# Substitutions in a minibinder against a Bastillevirinae HTH binding domain-like protein

Target sequence: MKTVPKRLKKYRMDSGYTIYSLADRLKVNFSTVSYWENGIKFPRPNKMMELEEIFGVSYRELFSDLSKEEVREIELRKNK

Starting minibinder: SEEREAFLKFYFEFYDYYLKYVRKNGGKPDEKVDRAFEKMYELFEKSFSGLSLEELIEYFKEFIKFVKKQ

A model of the two together, with the target as the first chain:
């Protein structure tokens, strides 16, 4: 079963963070951020609080699924 | 999976209670609350190892009981 990207990915990209720069700010491995964005793992409470502070939205928004339209939009941003 | 989705529902409810507790206590949960959450999170990370939903619910109930006591 495929996981669906979480809205965290959109918020990260909209704010200008790479996976690496967000991971660096949060003092976690880049793989951890990748796991969060793909719904494979969830942050511990302290990291969740940091994410809400960084992006100014609740965890319910950060960890909701991206719509098909949003996934398509994000993929277009990555094409160069 | 249905098990992962059910766990995520309980995780979010658990996190909501955790936030309320932390805010009430100046951002510093006590040792028992912290340990209960760490245990629940460890079980979540091992969800691919076949942990039952009932086991996860028991840890969730212990945390809720502690928060209500405060």

All structures and effects described here come from a prediction model rather than measurement, and real binding may differ.

## Round 1

The starting binder has no reliable placement on the target, so its contacts are unknown. What does L8Q/F14Y/Y18F, all in helix 1, do?

Prediction: The set is favored by the calculation and becomes the working design. Phe18 rests on target Pro45, while Gln8 and Tyr14 make no consistent contact. The new hydrophobic contact may help, but no single substitution can be credited.

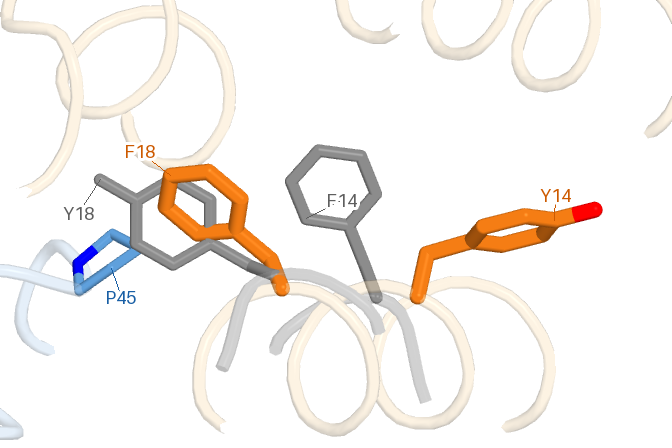
Y18F and F14Y near target Pro45, with old side chains gray, new ones orange and target residues blue. Dashes in these pictures mark polar contacts in a single prediction; only those that persist from model to model count as bonds in the text.

## Round 2

Binder Asp16 touches target Tyr59 and pairs with Arg60. Asp34 forms a salt bridge with target Arg44 and a hydrogen bond to the Asn46 backbone, and Glu38 also touches Arg44. How does D16I/D34W/E38W fare?

Prediction: It is predicted to be strongly deleterious, leaving no dependable pose. Replacing three acids beside arginines with bulky hydrophobic groups probably costs both charge pairing and fit.

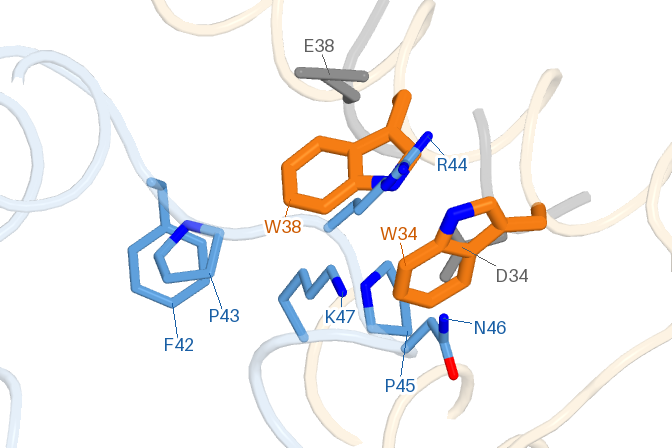
D34W and E38W overlaid on the earlier design's pose, near target Arg44, Pro45 and Asn46.

## Round 3

Binder Leu19 lies against target Pro45, Met49 and Tyr59, Phe37 against Pro45, and Glu38 against Arg44. What follows from L19Y/F37W/E38Q?

Prediction: Binding is predicted to weaken greatly, and the placement becomes uncertain. Two enlarged side chains may crowd target Pro45, and glutamine offers Arg44 no opposing charge.

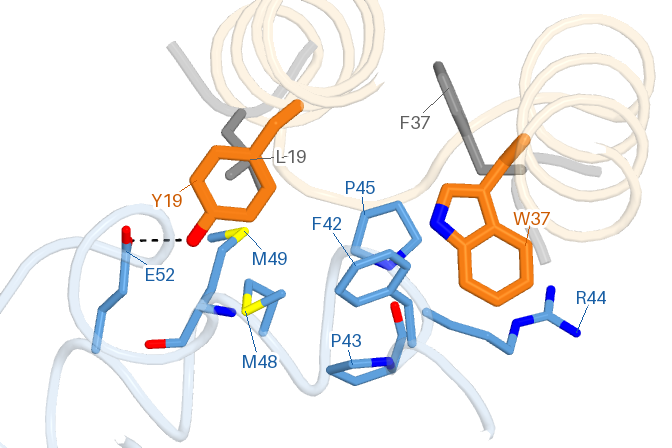
L19Y and F37W near target Arg44, Pro45 and Met49.

## Round 4

L19H/V22I/D34A alters that same leucine, a valine touching target Met49, and the aspartate paired with target Arg44. What is the effect?

Prediction: The combination is computed to be favorable and is carried forward. His19 hydrogen-bonds to target Glu52, while Ile22 and Ala34 have no lasting contacts. The binder shifts: Gln8 reaches target Lys6 and Phe42, and Tyr11 takes over from Tyr15 in bonding to the target's Pro43 backbone. This new seating may compensate for the lost salt bridge.

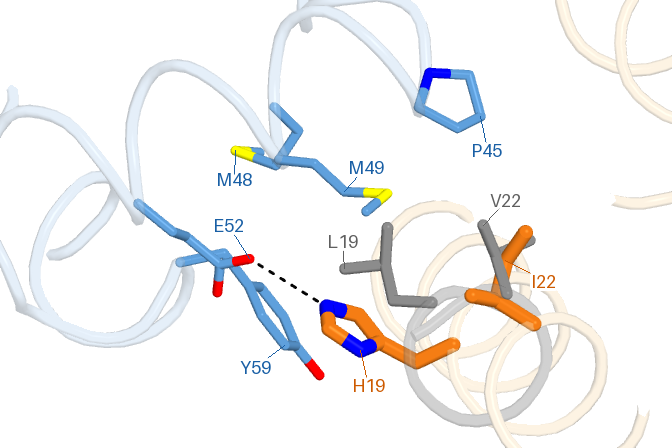
L19H and V22I near target Met49, Glu52 and Tyr59.

## Round 5

Binder Phe18 covers target Pro45 and Met49, whereas Lys46 in helix 2 and Leu51 in a loop have no regular target partner. Where does F18Y/K46E/L51G lead?

Prediction: It is predicted to be beneficial and becomes the working design. Tyr18 keeps the same partners, and Glu46 and Gly51 stay out of contact. Elsewhere, binder Arg4 meets target Met1 and binder Phe44 meets target Phe42, while Glu38 loses a salt bridge to target Arg44. The cause may be indirect.

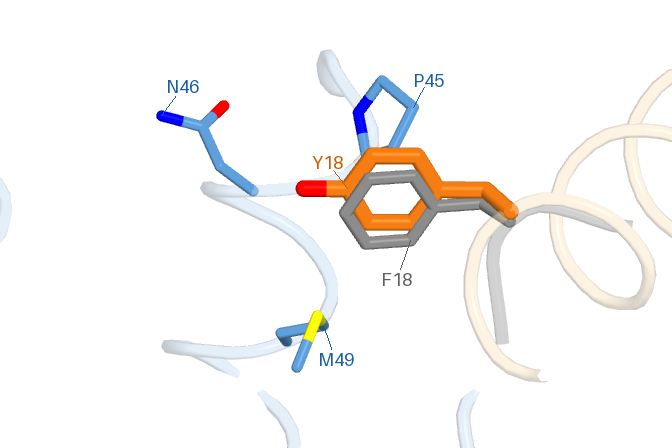
F18Y beside target Pro45, Asn46 and Met49.

## Round 6

Binder Arg4 touches the target's N-terminus and pairs with its Asp65, though close to the like-charged Lys6. Tyr41 hydrogen-bonds to the target's Phe42 backbone and lies against Pro43 and Arg44; Glu45 grazes target Lys41. What about R4I/Y41K/E45V?

Prediction: The calculation strongly disfavors it and finds no reliable pose. One plausible cause is Y41K, which removes a ring and its hydroxyl while placing a positive charge near target Arg44.

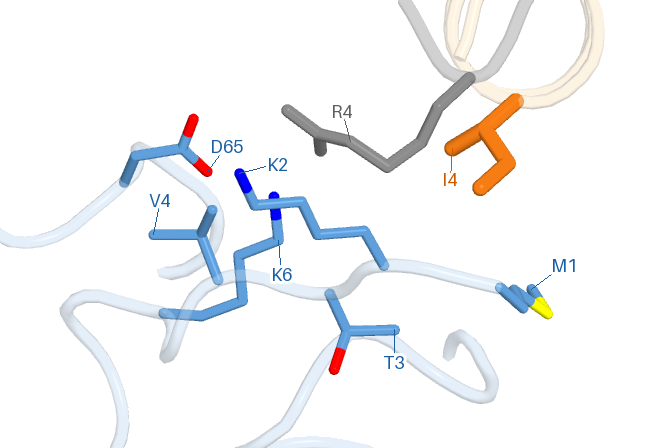
R4I near target Met1, Val4, Lys6 and Asp65.

## Round 7

R4A/Y14F/F48M changes that arginine, a tyrosine resting on target Pro45, and a phenylalanine touching target Met1 and Phe42. How does the model respond?

Prediction: The set is predicted to be tolerated, without gain, so the working design stays. Ala4 loses the arginine's contacts, Phe14 still touches target Pro45, and Met48 retains target Phe42. Neither Arg4 nor the Tyr14 hydroxyl appears essential.

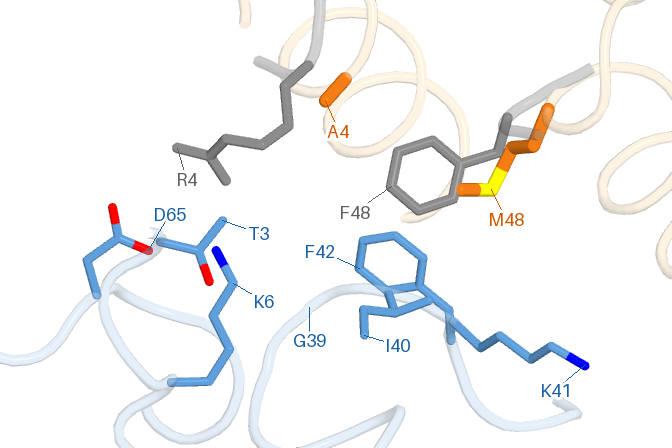
R4A and F48M near target Lys6, Phe42 and Asp65.

## Round 8

Binder Asp16 hydrogen-bonds to target Tyr59 and pairs with Arg60. Phe48 touches target Met1 and Phe42, and the binder's own Tyr59, in helix 3, has no consistent target contact. What does D16E/F48M/Y59K bring?

Prediction: The computed effect is neutral, and the set is not kept. Glu16 preserves both polar links and also leans on target Tyr59, Met48 touches target Phe42, and Lys59 stays uninvolved. The chemistry at the interface changes little, which may explain the tie.

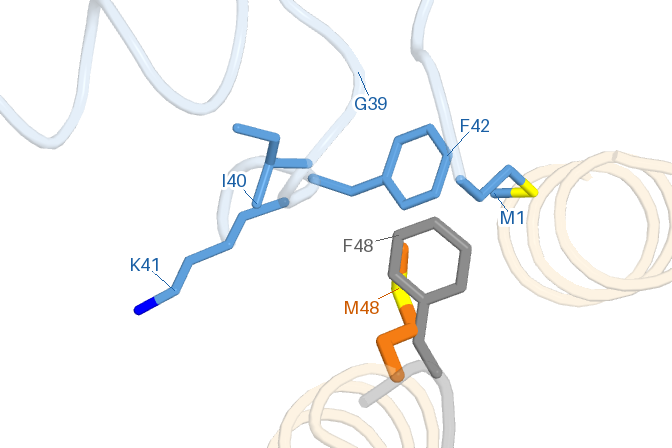
F48M near target Met1 and Phe42.

## Round 9

Binder Gln8 hydrogen-bonds to target Lys6 and touches Phe42. What happens when it changes along with Arg4, by the target's N-terminus, and Tyr41, on the target's loop, in R4F/Q8K/Y41L?

Prediction: Severe damage is predicted, with no trustworthy placement. Lys8 would face another lysine, and Leu41 cannot make the tyrosine's hydrogen bond. Either could contribute.

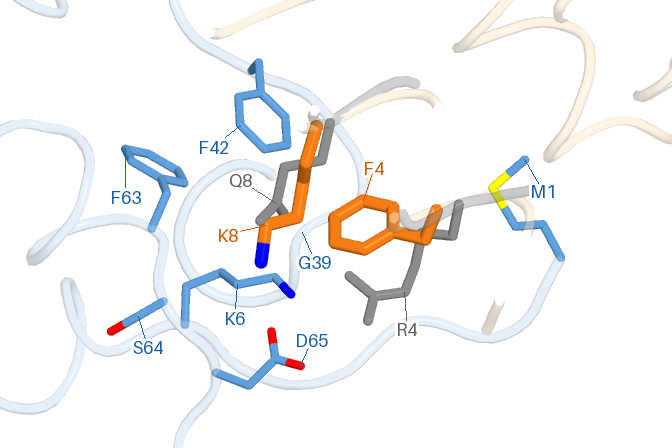
R4F and Q8K near target Lys6, Phe42 and Asp65.

## Round 10

Binder Arg4 pairs with target Asp65, Tyr14 rests on target Pro45, and Glu38 only brushes target Arg44. How does R4K/Y14N/E38L compare?

Prediction: It is computed to be highly unfavorable, and the pose is no longer dependable. Since alanine was tolerated at position 4, suspicion falls more on losing the ring at 14 or the acid at 38.

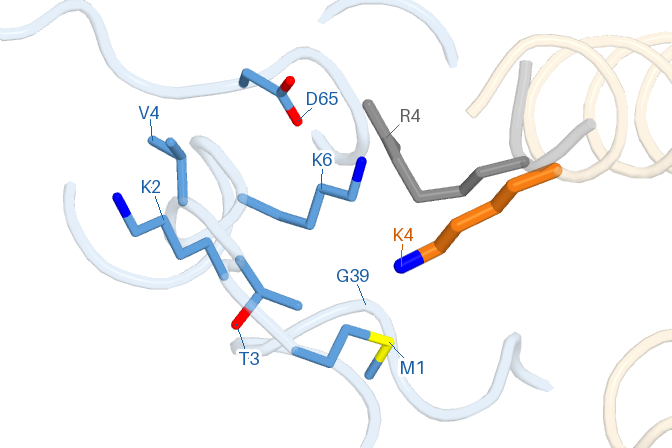
R4K near target Met1, Lys6 and Asp65.

## Round 11

Binder Tyr15 nestles among target Pro45, Met48, Met49, Glu52 and Tyr59, hydrogen-bonding to Glu52 and the Met49 backbone. Glu3 touches target Met1, and Phe44 touches target Phe42. What comes of E3F/Y15F/F44V?

Prediction: The model expects much weaker binding and cannot place the binder reliably. Phe15 lacks the hydroxyl for those hydrogen bonds, a likely cost, although the other two substitutions may share the blame.

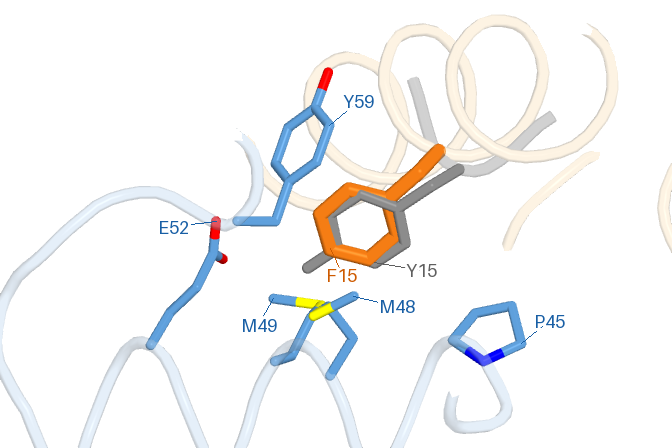
Y15F among target Pro45, Met48, Met49, Glu52 and Tyr59.

## Round 12

Binder Phe12 sits against target Tyr59, Arg60 and Phe63. What if it changes together with Glu3, beside target Met1, and the closely surrounded Tyr15, in E3F/F12M/Y15S?

Prediction: This is predicted to be very damaging, with no settled pose. Serine has a hydroxyl but is probably too short to reach the tyrosine's partners, and methionine lacks the flat face of Phe12.

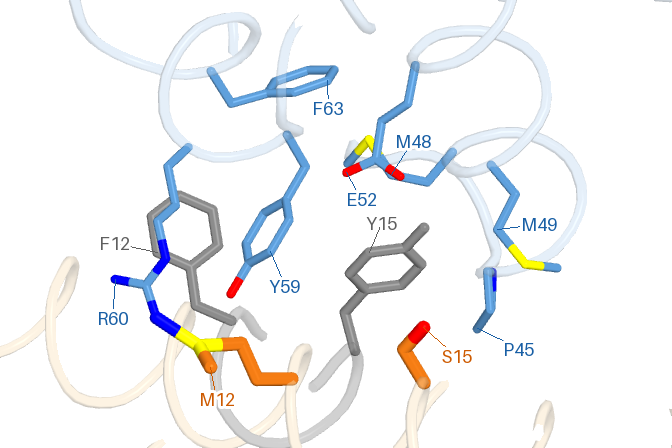
Y15S and F12M near target Met49, Glu52, Tyr59 and Phe63.

## Round 13

Binder Gln8 contacts target Lys6 and Phe42, Tyr14 contacts Pro45, and His19 now lies against Met49. What does Q8L/Y14F/H19L do?

Prediction: It is disfavored by the calculation and set aside. All three new side chains keep their nonpolar contacts, but Leu8 cannot hydrogen-bond to target Lys6, and binder Phe12 loses target Phe63. Those losses may account for the decline.

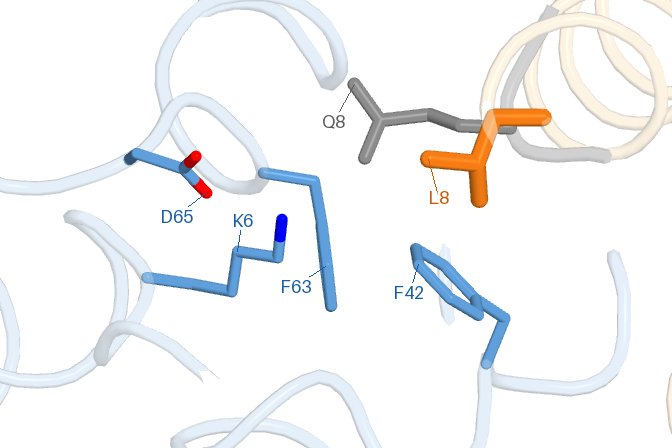
Q8L near target Lys6, Phe42 and Phe63.

## Round 14

E3L/Q8L/D16E alters the binder's partners for target Met1, for Lys6 and Phe42, and for Tyr59 and Arg60, respectively. What is the result?

Prediction: A large weakening of binding is predicted, and the placement is uncertain. Glu16 was tolerated earlier, so the two leucines are likelier causes, perhaps because they remove polar groups near the target's N-terminal region.

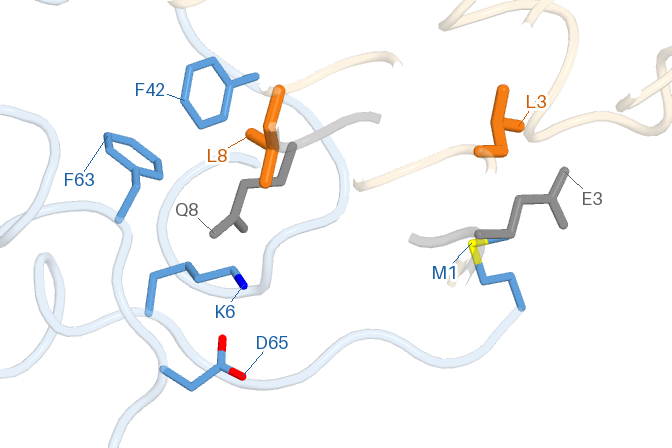
Q8L and E3L near target Met1, Lys6 and Phe42.

## Round 15

With Glu3 on target Met1, Gln8 bonded to target Lys6 and Tyr15 bonded to target Met49 and Glu52, how does E3I/Q8L/Y15L fare?

Prediction: The set is predicted to be strongly deleterious, though a pose remains. Ile3 loses contact, Leu8 keeps target Phe42, and Leu15 touches target Pro45, Met48 and Tyr59 without either hydrogen bond. Binder Phe44 and Phe48 both leave target Phe42. Nonpolar contact alone seems a poor replacement for the tyrosine, though its role is not isolated.

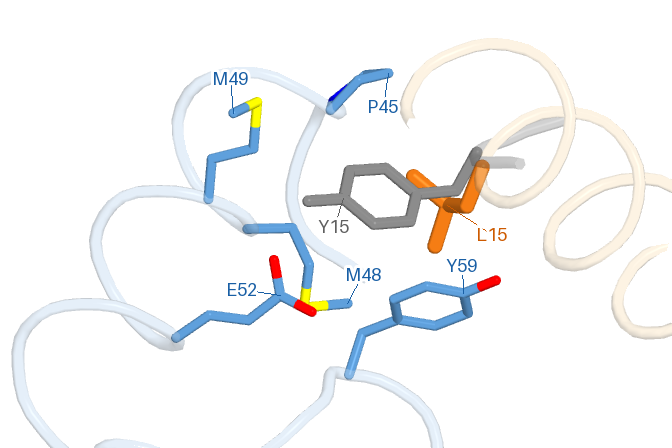
Y15L among target Pro45, Met48, Glu52 and Tyr59.

## Round 16

Binder Arg4 and Phe48 both touch target Met1, and Phe48 also touches Phe42. Asp30, in a loop, and Ala34 make no regular contact. What about R4A/D30P/A34L/F48M?

Prediction: The calculation disfavors it heavily. Ala4 only skims the target, Met48 keeps just target Met1, and Tyr41 loses target Pro43. Because R4A and F48M were tolerated in round 7, Pro30 or Leu34 may disturb the start of helix 2, although neither gains a target contact.

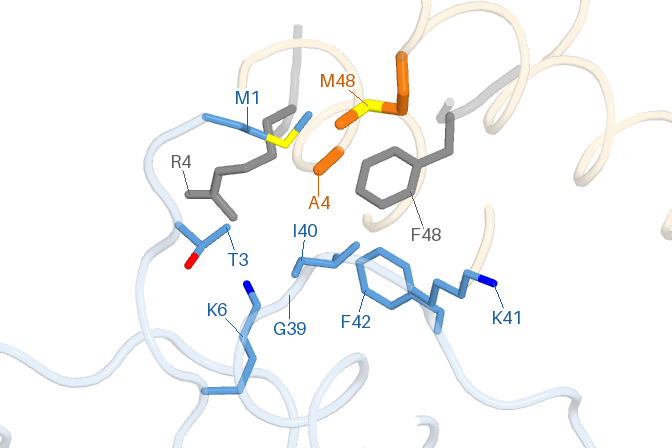
R4A and F48M near target Met1, Gly39 and Phe42.

## Round 17

Binder Phe12 lies on target Tyr59, Arg60 and Phe63, Tyr14 on Pro45, and both Phe44 and Phe48 on Phe42. What follows from F12M/Y14T/F44P/F48Y?

Prediction: The change is computed to be very unfavorable, giving no reliable pose. Three contacting rings disappear, and a proline inside helix 2 probably distorts it.

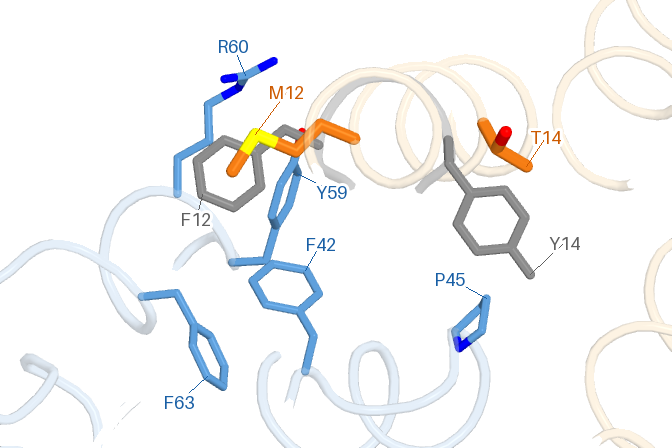
F12M and Y14T near target Pro45, Tyr59, Arg60 and Phe63.

## Round 18

Binder Lys9 has no consistent partner, Asp16 links to target Tyr59 and Arg60, His19 touches target Met49, and Phe48 touches target Met1 and Phe42. How does K9E/D16E/H19L/F48M fare?

Prediction: It is predicted to be advantageous and becomes the working design. Glu9 takes over the salt bridge to target Arg60, Glu16 bonds to and leans on target Tyr59, and Leu19 spans target Met49 and Tyr59. Met48 keeps target Phe42, and Glu38 again pairs with target Arg44. D16E and F48M brought no gain in round 8, which points toward K9E or H19L without separating them.

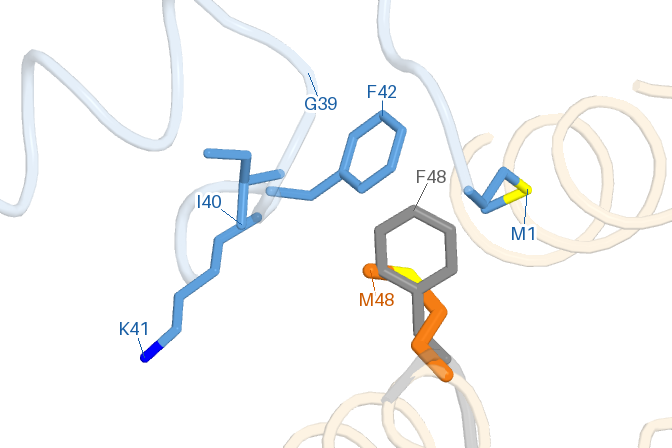
F48M beside target Met1 and Phe42.

## The best design

The round 18 design is the best overall, with a confidently modelled interface and far stronger predicted binding than the start.

Final sequence: SEEREAFQEFYFEYYEYYLKYIRKNGGKPDEKVARAFEKMYELFEESMSGGSLEELIEYFKEFIKFVKKQ

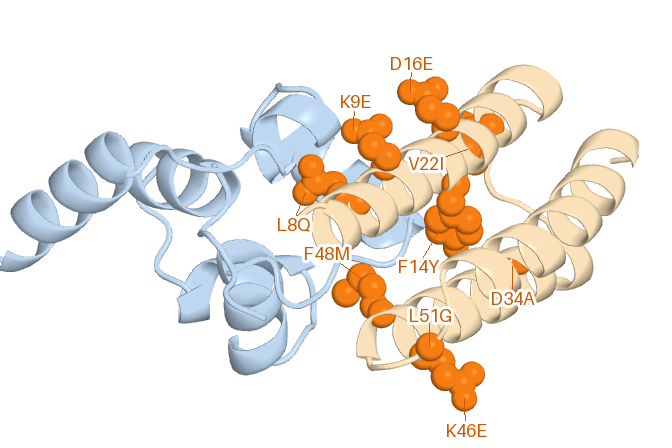
The final complex, with the target pale blue, the binder pale orange and side chains that differ from the start as orange spheres.

## What this target wants from a binder

The predictions favor a helix 1 rich in aromatic residues. Tyr15 has the most target partners, combining packing around target Pro45, Met48, Met49 and Tyr59 with hydrogen bonds to Glu52 and the Met49 backbone. Phe12 covers target Tyr59, Arg60 and Phe63, rings at 14 and 18 meet Pro45, and Leu19 adds nonpolar contact with Met49.

Along the target's loop, the model favors Tyr11 and Tyr41, which hydrogen-bond to its backbone, with Phe44 and either methionine or phenylalanine at 48 against target Phe42. Polar partners complete the modelled interface: Gln8 for target Lys6, Glu9 for Arg60, an acid at 16 for Tyr59, Glu38 for Arg44 and Glu45 for Lys41.

The calculations argue against replacing Tyr15, Phe12, Tyr41 or Gln8, putting hydrophobic residues at 3, adding bulk at 34, 37 or 38, and introducing proline in or just before helix 2. Every round combines substitutions, so each of these preferences is an inference.